Biochemist: What surface of the target does the binder cover?

Structural biologist: The target is a Suppressor of fused domain protein from Sporichthya, possibly just one domain of it. The binder, a 63-residue helical minibinder, lies across a loop rich in tyrosine and proline, nearby hydrophobic strand residues and two helices bearing glutamates. All the structures and binding effects here come from calculation rather than experiment.

Biochemist: Here are the starting sequences.

Target: MKTPSELIGKHYTDYFGRSHTVFEMDPPSAVTDRVPGLRMLEVTAGKRVDVVSYLTLGCWEAVQSLGVGCEFVFAAREPDVAHLGSLAAAAIAHCGHPDGRLDRGSVVQLDGPWLPGSECDRLLVTLPYPYGPELEHCRWKFRGQNNVARVLWLMPITAGEAAMVALDGIEALEARFEEVGVNFADPARHSAV

Binder: KRRAYEAYREIARRGASIRVLRKLYRVLMEVEEDDDDVEERIIAELLRLYEEWLRRQRERRRR

Predicted complex (target, then binder):
């Protein structure tokens, strides 16, 4: 019998297809005690998705009894182990905190910038627009019950952008991103506000 | 449903903005799994929205 994380892992493999190579990465040591069983994947760019993708396994299982289970994805132009730190921050915020649960619109403060010198020092949880709803929803049946795991996208943002989300809402920031032409797969980008 | 998802991925790969992708996302979320006629209408709508977006990009470049 497959575990939820095995089913979600198969969902990723089915979504990306054979043109993408999946590497299992070692999670940062700080997160392994906080979210036991957490795994992290790096998926190369390929025919279906032309960016590098970082994904979690085990976040859904860690909070499944609370009914708010999800996994996370980050899209990057270049591979970098620094991205695992940001994935870990989301996993800890969602799974390692009794009052913390992430959903669309949640903002997580990082311990420092995503990359040295970057203005992006926070992540915004949003729908996986670069991937589509096909990635967002992993569905399976277990003992007659329908289960769903959501895969949510982590977008690097700045302090000013986080303030805009808090004051004006996520859609206001998305409109500003379109106006400026933001490269959301670049955590070294300049702030749009 | 598979063709609609492929169309979405192509539009995203071509750099459509998050606002455009959100509109397409909502359209895809309304697709019923078993209705081929609905799926073809959804693909047509996705293509229409994408072509509209392309037209606006070309108008911006002429300035």

Each mutant is compared with the template, the best design so far. What does S17N do to the binder?

Structural biologist: S17N is predicted to weaken binding. Binder S17, in the loop between helices 1 and 2, touches target E178 and hydrogen-bonds to it. Asparagine does both too, so the contacts don't explain the drop.

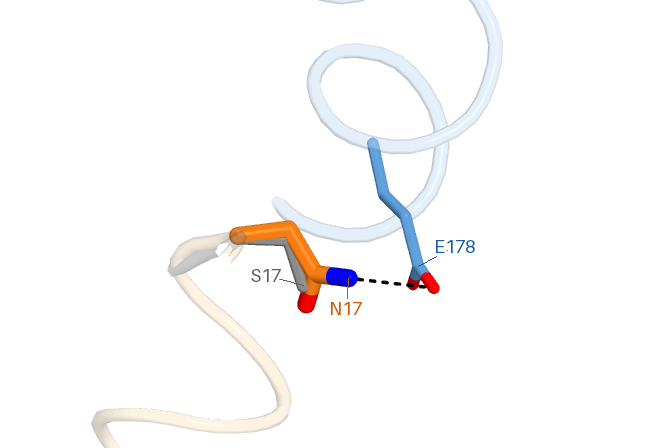
Binder substitution S17N beside target E178, with the old side chain in gray, the new one in orange and target residues in blue. Here and below, any dashes link polar atoms that lie close in one sampled model; some don't hold up in repeat predictions, and the text doesn't count them.

Biochemist: What about Y8S, in helix 1?

Structural biologist: Y8S is predicted to be severely damaging. Binder Y8 rests against target Y129, Y131 and G132 and hydrogen-bonds to the Y129 backbone. The serine mutant cannot be placed with confidence. Serine keeps a hydroxyl, but probably lacks the reach and the broad ring needed to lie along that loop.

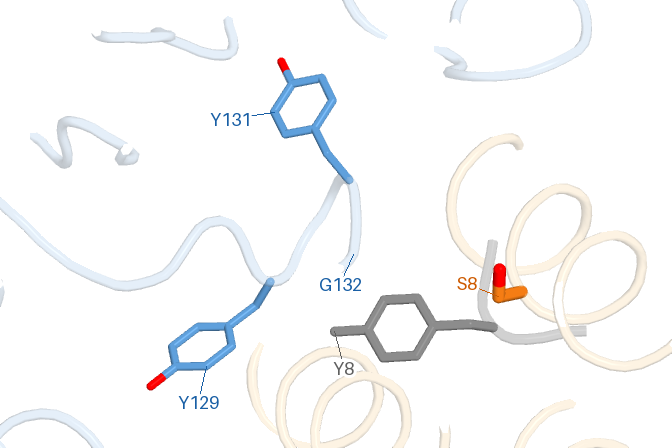
Binder substitution Y8S with target Y129, Y131 and G132.

Biochemist: And L28F, in helix 2?

Structural biologist: L28F is predicted to be tolerated, with little change. Either side chain meets target P133, whose ring suits a nonpolar partner. Elsewhere, binder Y8 trades packing against Y129 for P133, and binder M29 loses P133 and H137. The extra bulk seems to rearrange contacts without a net gain, and the template keeps leucine.

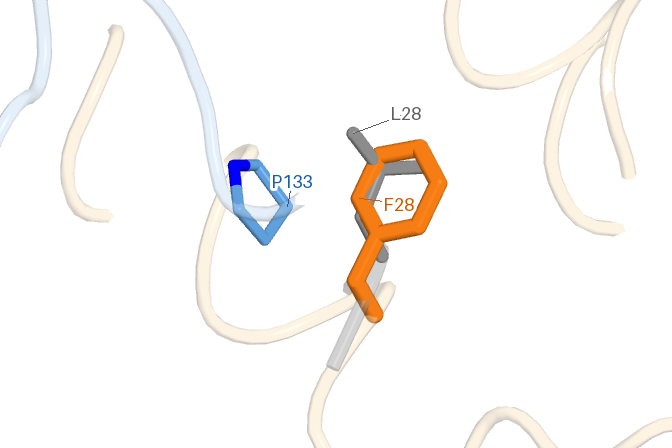
Binder substitution L28F with target P133.

Biochemist: How does R13Y fare?

Structural biologist: R13Y is expected to hurt. Binder R13, in helix 1, only grazes target K47, R48 and D50, and the tyrosine mutant has no reliable placement. A flexible, positive side chain may suit this charged loop better than a stiff ring, though such faint contacts are thin evidence.

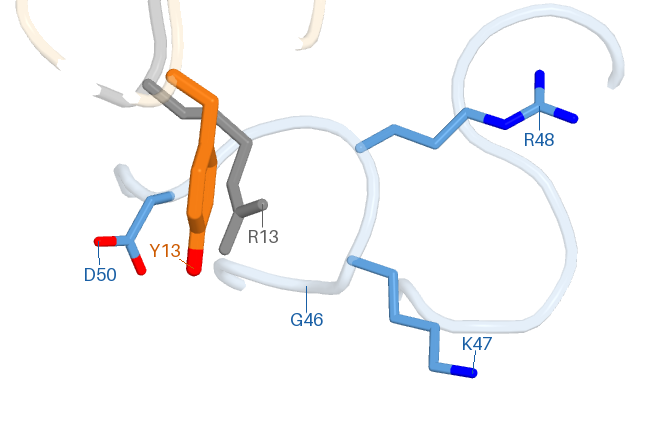
Binder substitution R13Y near target K47, R48 and D50.

Biochemist: What happens with Y25M?

Structural biologist: Y25M is predicted to weaken binding. From helix 2, binder Y25 spreads over target L127, P128, Y129, G132, P133 and E136, and hydrogen-bonds to E136. Where the methionine version sits is uncertain. Methionine can cover nonpolar surface but has no hydrogen-bond donor for the glutamate, which may be the cost.

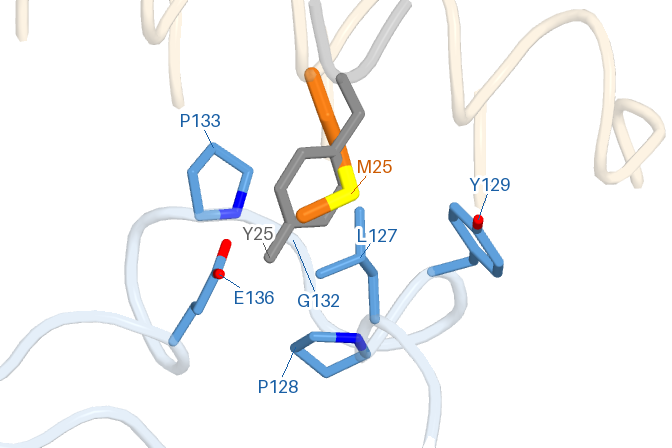
Binder substitution Y25M with target L127, P128, Y129, G132, P133 and E136.

Biochemist: And I18S?

Structural biologist: I18S is expected to hurt badly. At the start of helix 2, binder I18 nestles among target Y129, W153, M155, E174 and F184, a largely hydrophobic pocket. The prediction gives no trustworthy arrangement for the mutant. I infer that small, polar serine leaves those greasy surfaces poorly covered.

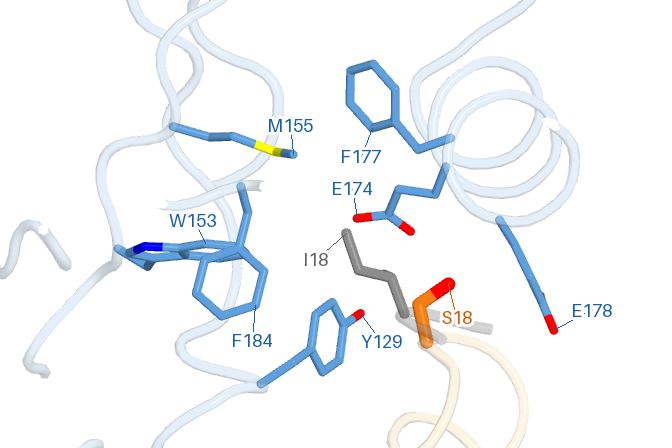
Binder substitution I18S with target Y129, W153, M155, E174 and F184.

Biochemist: What does Y25K do?

Structural biologist: Y25K is predicted to be tolerated, roughly level with the template. Lysine keeps tyrosine's packing against target Y129 and P133, gives up the rest, and replaces the hydrogen bond to E136 with a salt bridge. Binder Y8 gains P133 but loses packing against Y129 and Y131, while binder M29 loses H137. Set beside methionine, this suggests that a polar partner for E136 matters more than the ring itself. The template retains tyrosine.

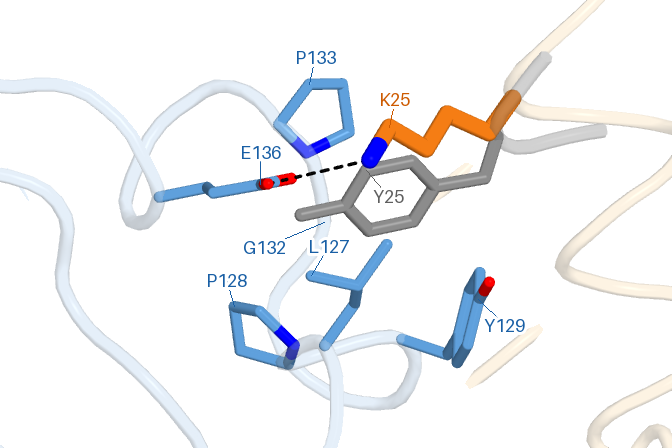
Binder substitution Y25K with target L127, P128, Y129, G132, P133 and E136.

Biochemist: What is the result for A12R?

Structural biologist: A12R is predicted to be damaging. The methyl group of binder A12, in helix 1, sits against target P130. With arginine, the model cannot settle on a bound position. The long side chain might crowd a close approach, and its charge could repel nearby target R48.

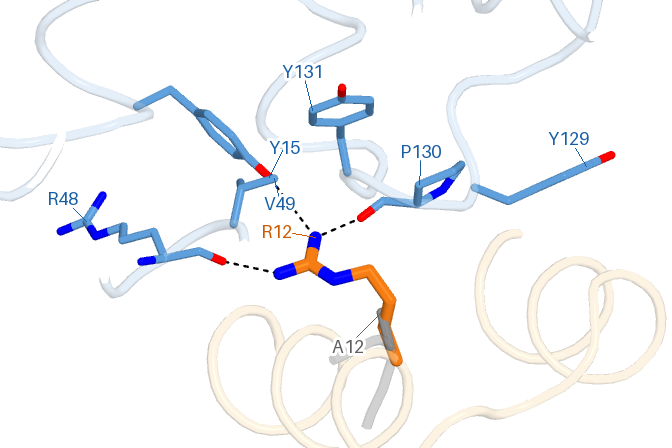
Binder substitution A12R with target Y15, R48, P130 and Y131.

Biochemist: And Y8A?

Structural biologist: Y8A is predicted to weaken binding greatly, and its placement is again uncertain. Alanine can reproduce neither tyrosine's hydrogen bond to the target Y129 backbone nor its spread over Y129, Y131 and G132. A small side chain thus fares poorly whether polar or nonpolar, although neither mutant separates the ring's contribution from the hydroxyl's.

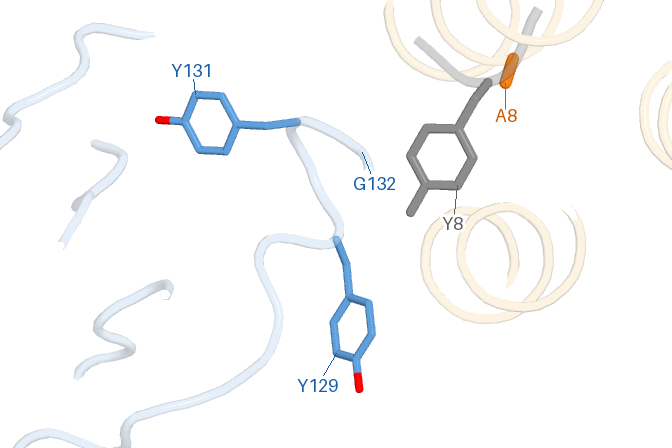
Binder substitution Y8A with target Y129, Y131 and G132.

Biochemist: How about M29R?

Structural biologist: M29R is expected to hurt. Binder M29, in helix 2, leans on target P133 and H137, whereas the arginine mutant has no dependable modelled position. Both side chains are long and flexible, so perhaps those rings prefer a nonpolar tip to a bulky charged one.

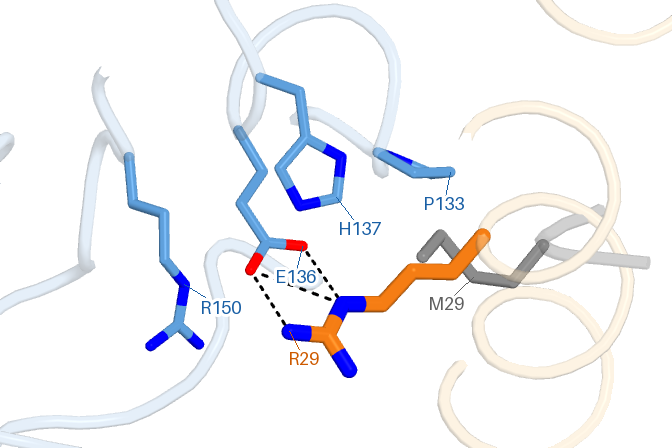
Binder substitution M29R near target P133, E136, H137 and R150.

Biochemist: What does R26E do?

Structural biologist: R26E is predicted to strengthen binding substantially, and this mutant becomes the template. Neither arginine nor glutamate at this helix 2 position touches the target consistently, so contacts don't account for the gain. One possibility is that glutamate steadies the helix by pairing with binder R22 or K23, a turn away, where arginine would add repulsion.

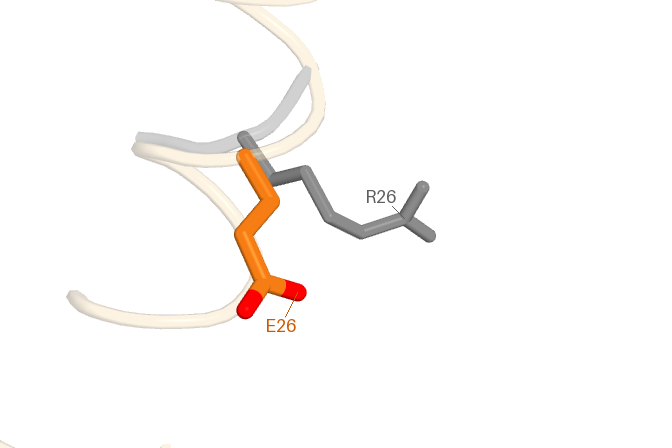
Binder substitution R26E, with no target residue close enough to be drawn.

Biochemist: On that template, what about V20L?

Structural biologist: V20L is predicted to be advantageous, so it joins R26E in the template. Valine and leucine alike only brush target E178, which leaves the improvement unexplained by contacts. Leucine generally favors helices more than beta-branched valine does, and it may firm up the start of helix 2, where binder I18 sits.

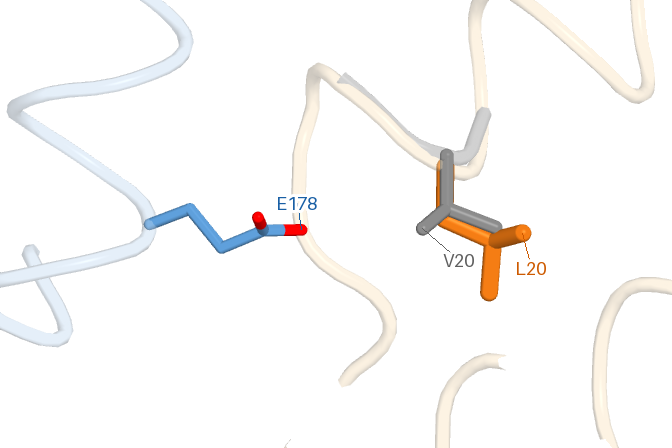
Binder substitution V20L near target E178.

Biochemist: And D35T?

Structural biologist: D35T is expected to be neutral and is not carried forward. The position lies in the binder's acidic loop between helices 2 and 3, and has no lasting contact with the target before or after. This one charge apparently matters little.

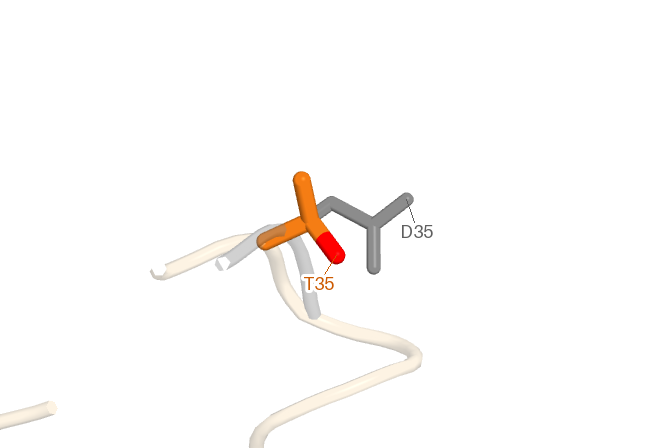
Binder substitution D35T, with no target residue near enough to show.

Biochemist: What comes of E45I?

Structural biologist: E45I is predicted to leave binding essentially unchanged, so the template stays. Neither residue at this helix 3 position engages the target steadily. Isoleucine adds hydrophobic surface, but presumably has nothing on the target to bury it against.

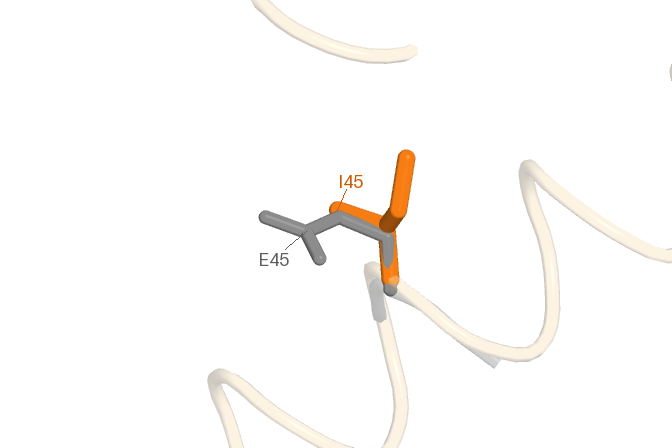
Binder substitution E45I, with no target residue in drawing range.

Biochemist: How does I18G compare?

Structural biologist: I18G is predicted to be highly damaging. Isoleucine's contacts with target Y129, W153, M155, E174 and F184 vanish, and glycine makes no steady ones. Binder Y8 also loses Y131. Binder R13, which in this template hydrogen-bonds to the target R48 backbone and touches D50, loses both interactions. Together with serine, this suggests that filling the pocket helps seat the whole binder.

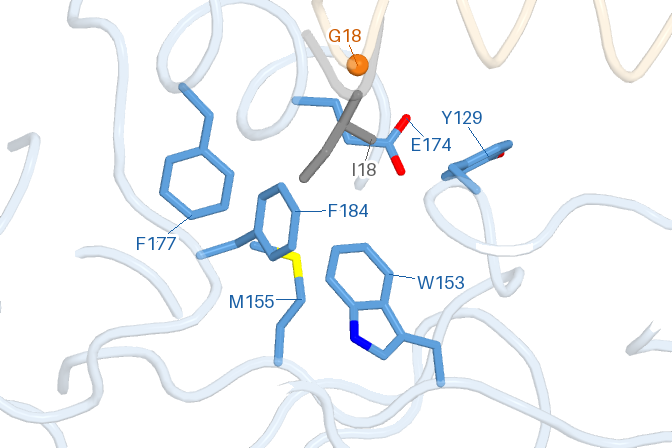
Binder substitution I18G with target Y129, W153, M155, E174 and F184.

Biochemist: And R9H?

Structural biologist: R9H is predicted to be tolerated, without real gain, and is not kept. Binder R9, in helix 1, touches target Y15 and forms a salt bridge with E134, but sits close to the like-charged target R48. Histidine gives up the bridge, avoids that repulsion, and packs against target Y15, R48 and Y131. Meanwhile binder R19 gains contact with E174, Y8 loses packing against Y129 and Y131, and R13 loses D50. The gains and losses plausibly cancel.

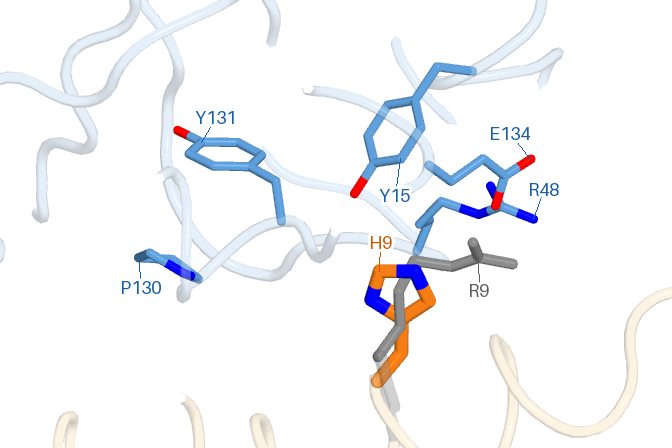
Binder substitution R9H with target Y15, R48, Y131 and E134.

Biochemist: Which design comes out best overall?

Structural biologist: The one carrying V20L and R26E, which is predicted to bind far more strongly than the start and has a confidently modelled interface.

Final binder: KRRAYEAYREIARRGASIRLLRKLYEVLMEVEEDDDDVEERIIAELLRLYEEWLRRQRERRRR

Most starting contacts persist. In addition, binder R13 hydrogen-bonds to the backbones of target K47 and R48, and in helix 3, binder W53 hydrogen-bonds to target E178 and R60 to its backbone. These additions cannot be assigned to either substitution alone.

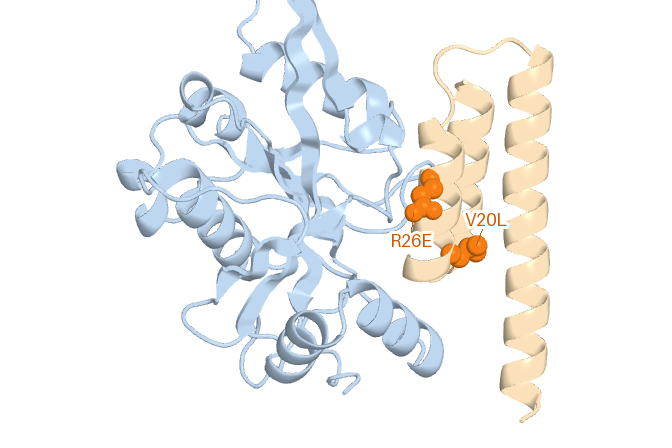
The final complex, with the target in pale blue, the binder in pale orange and the substituted side chains L20 and E26 as orange spheres.

Biochemist: So what does this target want from a binder?

Structural biologist: Above all, the predictions favor a hydrophobic side chain like isoleucine at binder position 18, filling the pocket around target W153, M155 and F184, and tyrosine at 8, lying along the Y129 loop. Position 25 appears to need a long side chain with a polar end for target E136, either tyrosine or lysine. Small alanine is favored at 12, nonpolar residues at 28 and 29 against target P133, arginine at 13 and serine at 17. Binder R19 and R22 complement target E178 and E174, though their importance is untested.

The predictions argue against shrinking 8 or 18, and against arginine at 12 or 29, tyrosine at 13, asparagine at 17 and methionine at 25. Finally, they favor leucine at 20 and glutamate at 26, so positions with little or no target contact deserve attention too, possibly because they support the helix that carries much of the interface.